Q: What is the target, and where does the binder sit?

A: It is PCu(A)C, a copper chaperone from a Gammaproteobacteria bacterium. The site combines exposed strand edges, a methionine- and histidine-rich surface, and neighbouring proline-containing loops.

Q: The target sequence is: MNTIRSYLKYFVIILIGFQGSLVHSFMSGVEKEKDGGQKLEITSGVIHMGPKSVNVFAGYGVFENNSDKNIEIYKLTSPVFDKTEIHSTKISNSGTAKMIKLESLLIPADKNVKLNHGAKHVMFLGKRRDLKIGEIIKVVAYDRNEIRYMLHFKVIDPRDSNKHSDHHHHAH

The starting minibinder, 65 residues long, is: MTTITITLTVPRKITKEEEEWTRFYRRELLKLLIEAAKKGERFPEIGPGLLVLSPDGELIVKISD

Predicted structure:
């Protein structure tokens, strides 16, 4: 029986006094090309690399609906993968974590929907070739009206990112 | 005192590289669970993290006070 168990015992002491830093982020950087702009775009689209033996990859980014109509994405495809899906990972009341495939994703008119590792994400299943750090993967999104959107995801190594801000450099 | 236990059961031998990735994803999951606890949430939405190593694996999170 090949079982991996990861036990982390954490002693929580309620610390007083951290105020949240309120960051007002103004995102006016979505450029619409007058004659070629898509109504649905993704910004900061990434695919997280994994170990060589793994054939499943997580994707993240921000869907931006630049139209006055709701867009409901029900299907994703990519020539690089057997399946491309939108998932959520939930922990049940019993503590079991499970990935749940979403049948669709609603991006409301003039709104953004963020995909991140603490929320909904794209799952890329069954790579048809090896991925390279820095390459751009093309993904086609289909809405309920059968309109297609070309999305781009950059392959990165998530362990090299400083967005986690992890300073656990304990000398041991 | 709160104890958080993260258990991943995988029905195969894992490689040394996969073990290193497991440590990374375990740390990331712990960060999310701690942030949720600060907001009074026990079980937030999480990323696929540890489950990408084995989609057929079983991931159990226990939180006990």
């Amino acid at each position: 029986m090949n079982t991996i168990r990861s036990y982390l015992k954490y002693f929580v002491i309620i610390l007083i006094g951290f105020q949240g830093s309120l960051v007002h982020s103004f995102m006016s950087g979505v450029e619409k090309e007058k004659d070629g702009g898509q109504k649905l775009e993704i910004t900061s689209g990434v695919i997280h690399m994994g170990p060589k033996s793994v054939n499943v990859f997580a994707g993240y980014g921000v869907f931006e609906n630049n139209s006055d109509k709701n867009i409901e994405i029900y299907k994703l495809t990519s020539p690089v993968f057997d399946k491309t899906e939108i998932h959520s990972t939930k922990i049940s009341n019993s503590g079991t974590a499970k990935m749940i495939k979403l049948e669709s994703l609603l991006i409301p008119a003039d709104k953004n929907v963020k995909l991140n590792h603490g929320a909904k994400h794209v799952m890329f299943l069954g790579k048809r070739r090896d991925l390279k750090i820095g390459e751009i993967i093309k993904v086609v999104a289909y809405d309920r009206n059968e309109i297609r959107y070309m999305l781009h995801f950059k392959v990165i190594d998530p362990r090299d990112s400083n967005k986690h801000s992890d300073h656990h450099h304990h000398a041991h | 005192m709160t104890t958080i236990t993260i258990t991943l059961t995988v029905p195969r031998k894992i490689t040394k590289e996969e073990e290193e990735w497991t440590r990374f994803y375990r740390r990331e999951l712990l960060k999310l669970l701690i942030e949720a606890a600060k907001k009074g949430e026990r079980f937030p939405e999480i990323g696929p993290g540890l489950l990408v190593l084995s989609p057929d694996g079983e991931l159990i999170v226990k939180i006990s006070d």

How are candidates judged?

A: Each is compared with the working design, the best so far. All structures and outcomes here are computed, not measured.

Q: Which way does binding move with T2->V?

A: Neither way, by prediction. This position in the binder's first strand has no stable target contact with either side chain.

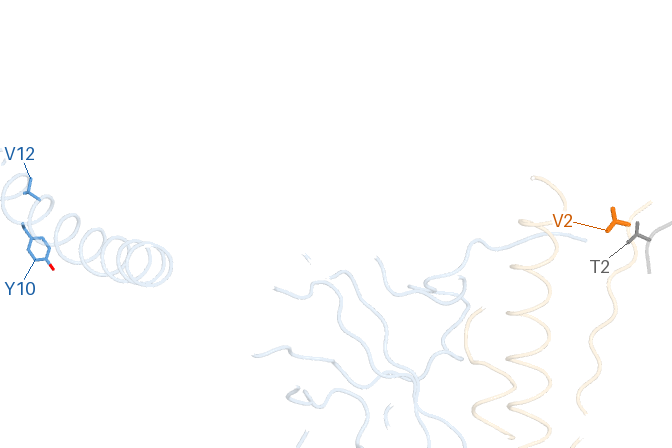
T2->V near target Y10 and V12, with the old side chain gray, the new one orange and target residues blue. In every panel, a dashed line is a polar contact in that particular model; the text counts only contacts that most of the models share.

Q: Is P48->N deleterious?

A: Yes, it is predicted to be. In the binder's second helix, proline rests against target A58, H121 and M123. Asparagine hydrogen-bonds to target Y60 and H121 but leaves A58 and M123, suggesting that polar bonds poorly replace this nonpolar fit.

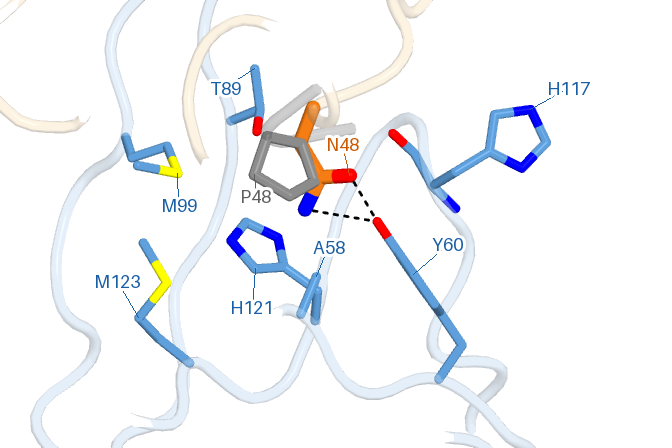
P48->N with target A58, Y60, H121 and M123.

Q: Would I46->S compromise the binder's hold?

A: Likely so, in the model. This loop isoleucine lies against target T89 and I91 and pairs its backbone with T89. Serine keeps only the I91 contact, and the pose shifts. Hydrophobic bulk probably steadies the backbone pairing.

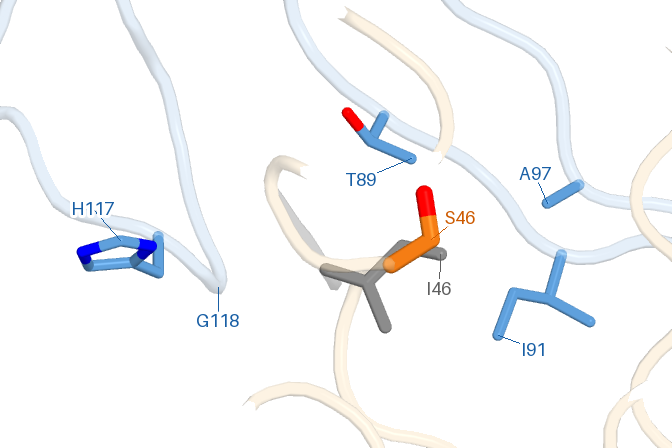
I46->S with target T89 and I91.

Q: What direction does binding take with E17->R and F24->A?

A: Sharply downward, as predicted. In the first helix, E17 touches target P51 and hydrogen-bonds to the K52 backbone, while F24 covers target P158 and R159. The candidate has no reliable pose, so either the charge reversal or the lost ring could be responsible.

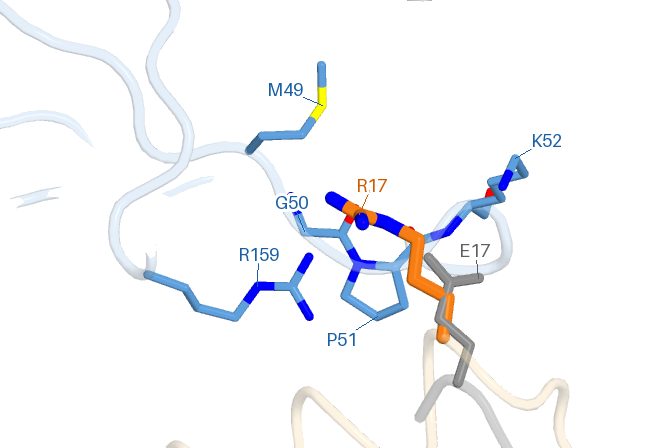
E17->R, laid onto the earlier pose, with target P51, K52 and R159.

Q: Are I34->L and V61->Q harmful together?

A: Yes, severely in the prediction. I34, in the first helix, has no regular target contact. V61, in the second strand, meets target I91 and pairs with the G95 backbone. No dependable pose emerges. Polar glutamine may suit that hydrophobic contact badly, but its effect is not isolated.

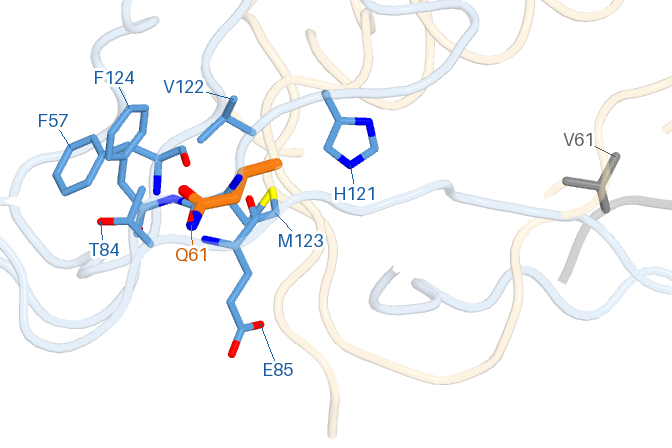
V61->Q, laid onto the earlier pose, with target F57, H121 and M123.

Q: Would R12->M loosen the hold?

A: Unlikely; the predicted hold stays about the same. Neither loop residue engages the target. The pose shifts, bringing binder F43, P44 and I60 against target S92, I91 and G95 respectively, while binder E45 loses its salt bridge to target K90.

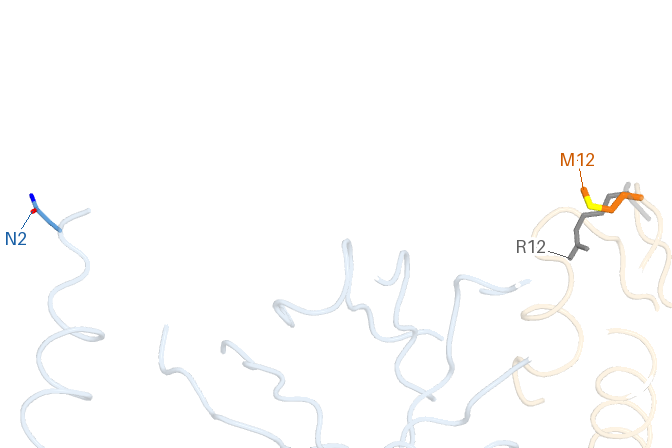
R12->M near target N2.

Q: Which way does V52->P move binding?

A: Downward, in the model. This second-helix valine contacts target V56 and M123, whereas proline reaches only V54. Proline also lacks a backbone NH, so it may disturb the helix.

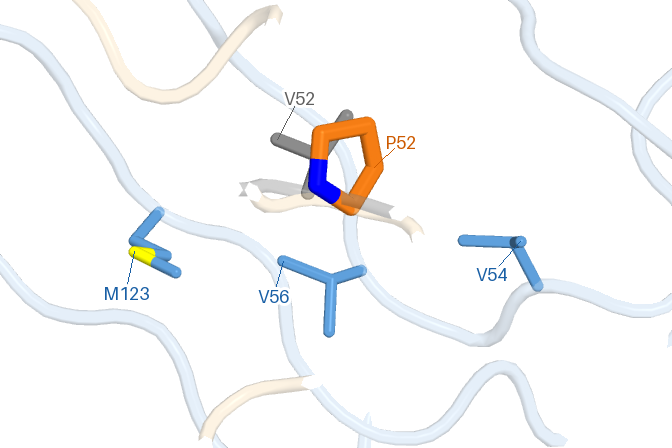
V52->P with target V54, V56 and M123.

Q: Is the pair I46->L and P48->H deleterious?

A: Yes, by prediction. Leucine still touches target T89 and I91 but loses the backbone pairing. Histidine hydrogen-bonds to target Y60 while giving up A58 and M123, much as asparagine does. Either replacement could contribute.

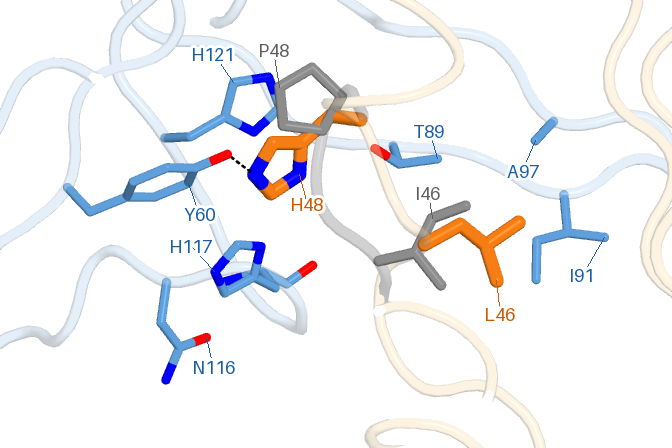
I46->L and P48->H with target Y60, T89, I91 and H121.

Q: Would L32->Q compromise the hold?

A: Unlikely; the predicted hold tightens greatly, and this becomes the working design. In the first helix, leucine leans on target H117 and G118. Glutamine stays against H117 and hydrogen-bonds to its backbone, plausibly satisfying an exposed polar group. The pose also shifts, but similar new contacts bring no gain with R12->M.

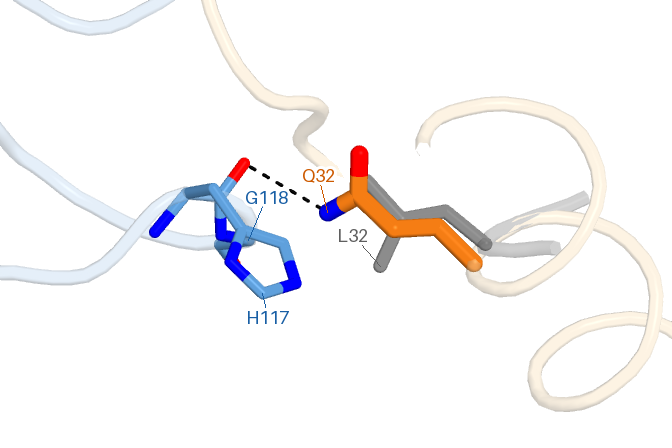
L32->Q with target H117 and G118.

Q: Does R26->M move binding up or down?

A: The prediction shows no clear change. Neither arginine nor methionine engages the target from this first-helix position.

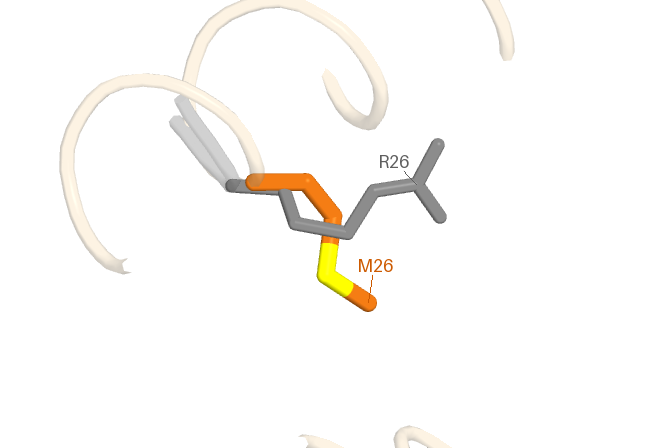
R26->M, with no target residue close enough to draw.

Q: Are F43->Y and L51->A deleterious?

A: Together, yes, in the model. Tyrosine preserves the loop phenylalanine's contacts with target I91, S92 and N93. In the second helix, alanine loses leucine's contacts with target A97, K98 and M99. That shortening is the likelier cause, though it is not tested alone.

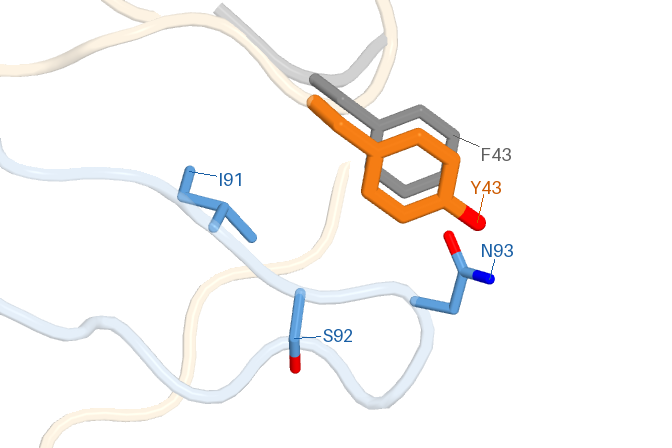
F43->Y with target I91, S92 and N93.

Q: Would A37->V with S54->F weaken the hold?

A: Unlikely; the hold is predicted to tighten, and both enter the working design. Neither first-helix position 37 nor loop position 54 steadily touches the target, before or after. Elsewhere, binder E45 gains a salt bridge to target K120 and binder P48 meets target M99, while binder E18 loses its hydrogen bond to target S53. The effect seems indirect and cannot be assigned to either replacement.

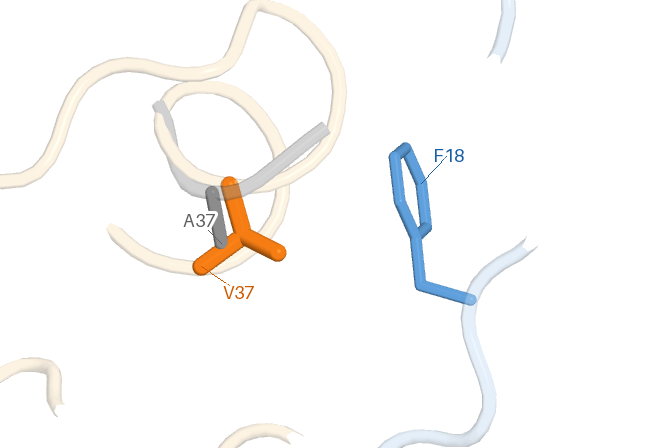
A37->V near target F18, with the old binder laid onto the new pose.

Q: What is the direction for V61->L?

A: Downward, as computed. Leucine keeps valine's contacts with target I91 and G95, but the pose shifts and binder I46 loses its backbone pairing with target T89. The longer side chain may nudge the neighbouring loop away.

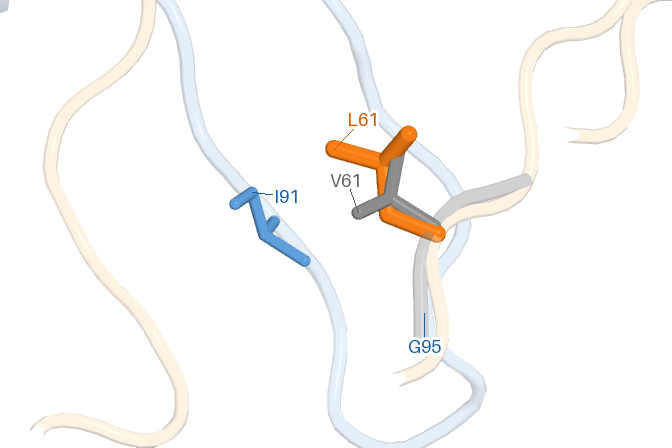
V61->L with target I91 and G95, the old binder laid onto the new pose.

Q: Do E45->L and I60->T harm binding?

A: Yes, the prediction worsens. The loop glutamate hydrogen-bonds to target S88 and forms salt bridges with K90 and K120; leucine merely touches K90 and A119. In the second strand, threonine keeps isoleucine's contact with target G95. Losing the charge is a plausible cause, but the two changes are not separated.

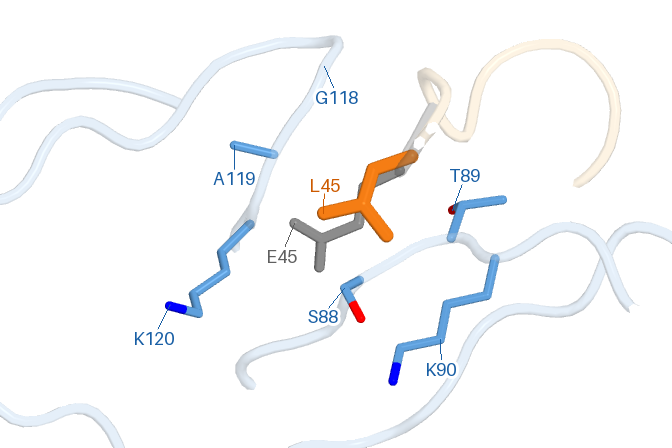
E45->L with target S88, K90, A119 and K120.

Q: Would E19->Q and I60->V compromise the hold?

A: Unlikely; the modelled hold is similar despite a shifted pose. First-helix position 19 remains clear of the target, and the smaller valine still reaches target G95.

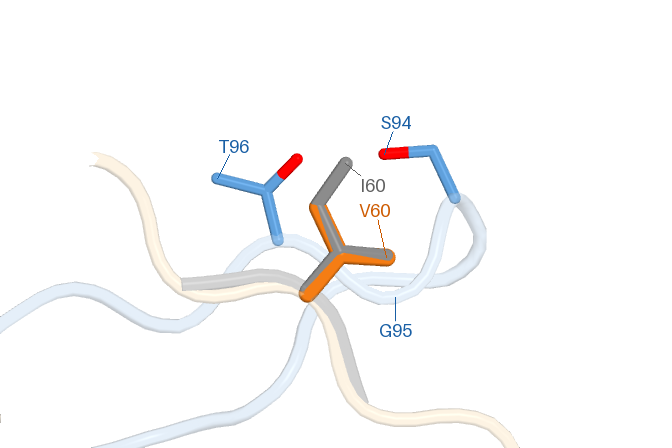
I60->V with target S94, G95 and T96, the old binder laid onto the new pose.

Q: Which way does binding go with P48->R?

A: Steeply downward, by prediction. Proline now sits against target M99, H121 and M123. Arginine hydrogen-bonds to H121 and keeps M99 but loses M123, and the pose shifts. A long, charged side chain probably fits this recess poorly.

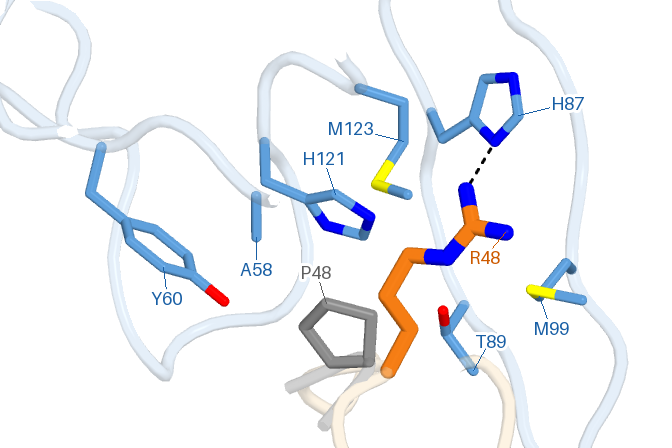
P48->R with target M99, H121 and M123.

Q: Are E45->P and I46->L deleterious?

A: Yes, in the model. Proline trades glutamate's hydrogen bond and salt bridges for a touch on target G118, and the pose shifts. Leucine retains both target T89 and I91, this time with backbone pairing intact. That points toward the lost glutamate without proving it.

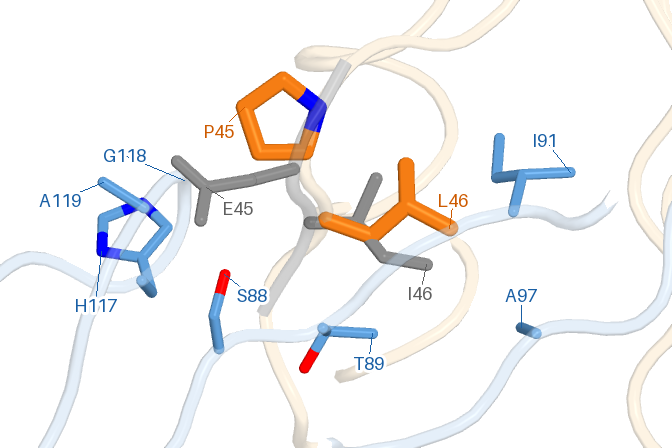
E45->P and I46->L with target S88, T89, I91 and G118.

Q: Would K31->A loosen the hold?

A: Unlikely; little change is predicted. This first-helix lysine only grazes target N162, so alanine gives up very little.

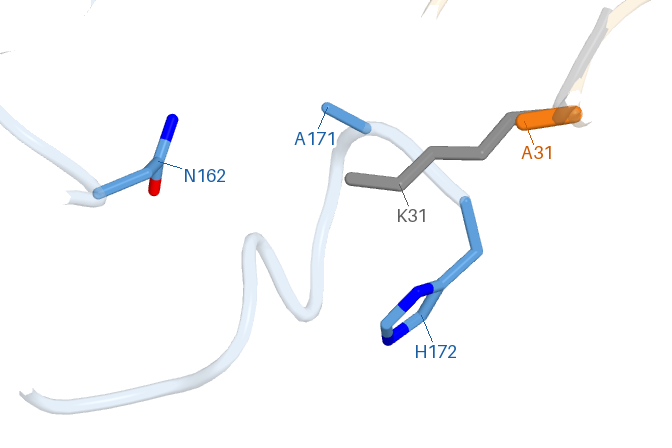
K31->A near target N162, A171 and H172.

Q: Does E28->D shift binding either way?

A: Not appreciably, by prediction. In the first helix, glutamate brushes target H117 and N162. The shorter aspartate hydrogen-bonds to H117 in a shifted pose, without any clear benefit.

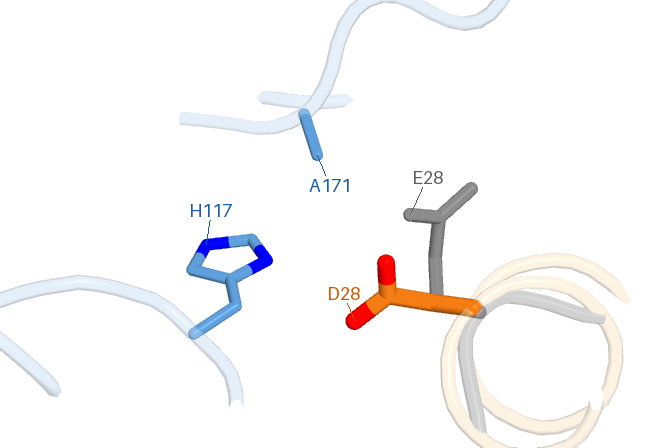
E28->D with target H117 and A171, the old binder laid onto the new pose.

Q: Which design is best overall?

A: The one carrying L32->Q, A37->V and S54->F, which is predicted to bind far better than the start. Its sequence is: MTTITITLTVPRKITKEEEEWTRFYRRELLKQLIEAVKKGERFPEIGPGLLVLFPDGELIVKISD

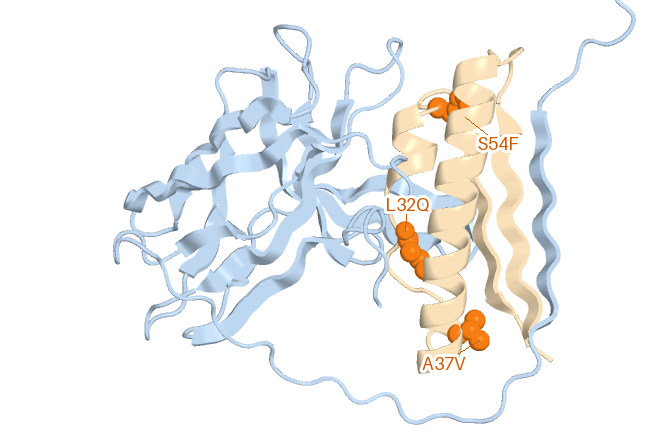
The final complex, with the target pale blue, the binder pale orange and side chains that differ from the start as orange spheres.

Q: What does this target want from a binder?

A: The predictions favor a close nonpolar fit alongside backbone pairing. Binder I46 and V61 rest on target I91 and pair with T89 and G95, while binder G47 and L59 pair with target H117 and A97. Compact P48 and hydrophobic L51 and V52 cover the target surface around V56, M99 and M123. Binder W21 and F24 lay aromatic rings on the target's proline-containing loops, though neither is tested alone.

Polar groups are favored in particular places. Glutamine at binder position 32, beside target H117, gives the largest predicted gain, although its hydrogen bond is not a steady feature of the final model. Glutamate at 45 appears to suit target K90 and K120. V37 and F54 help as a pair, apparently indirectly.

The predictions disfavor polar or bulky replacements at 48, serine at 46, proline at 52 and leucine at 61. Paired changes also caution against shortening L51 or removing the charge at 45. An added hydrogen bond is unlikely to help if it costs the surrounding fit.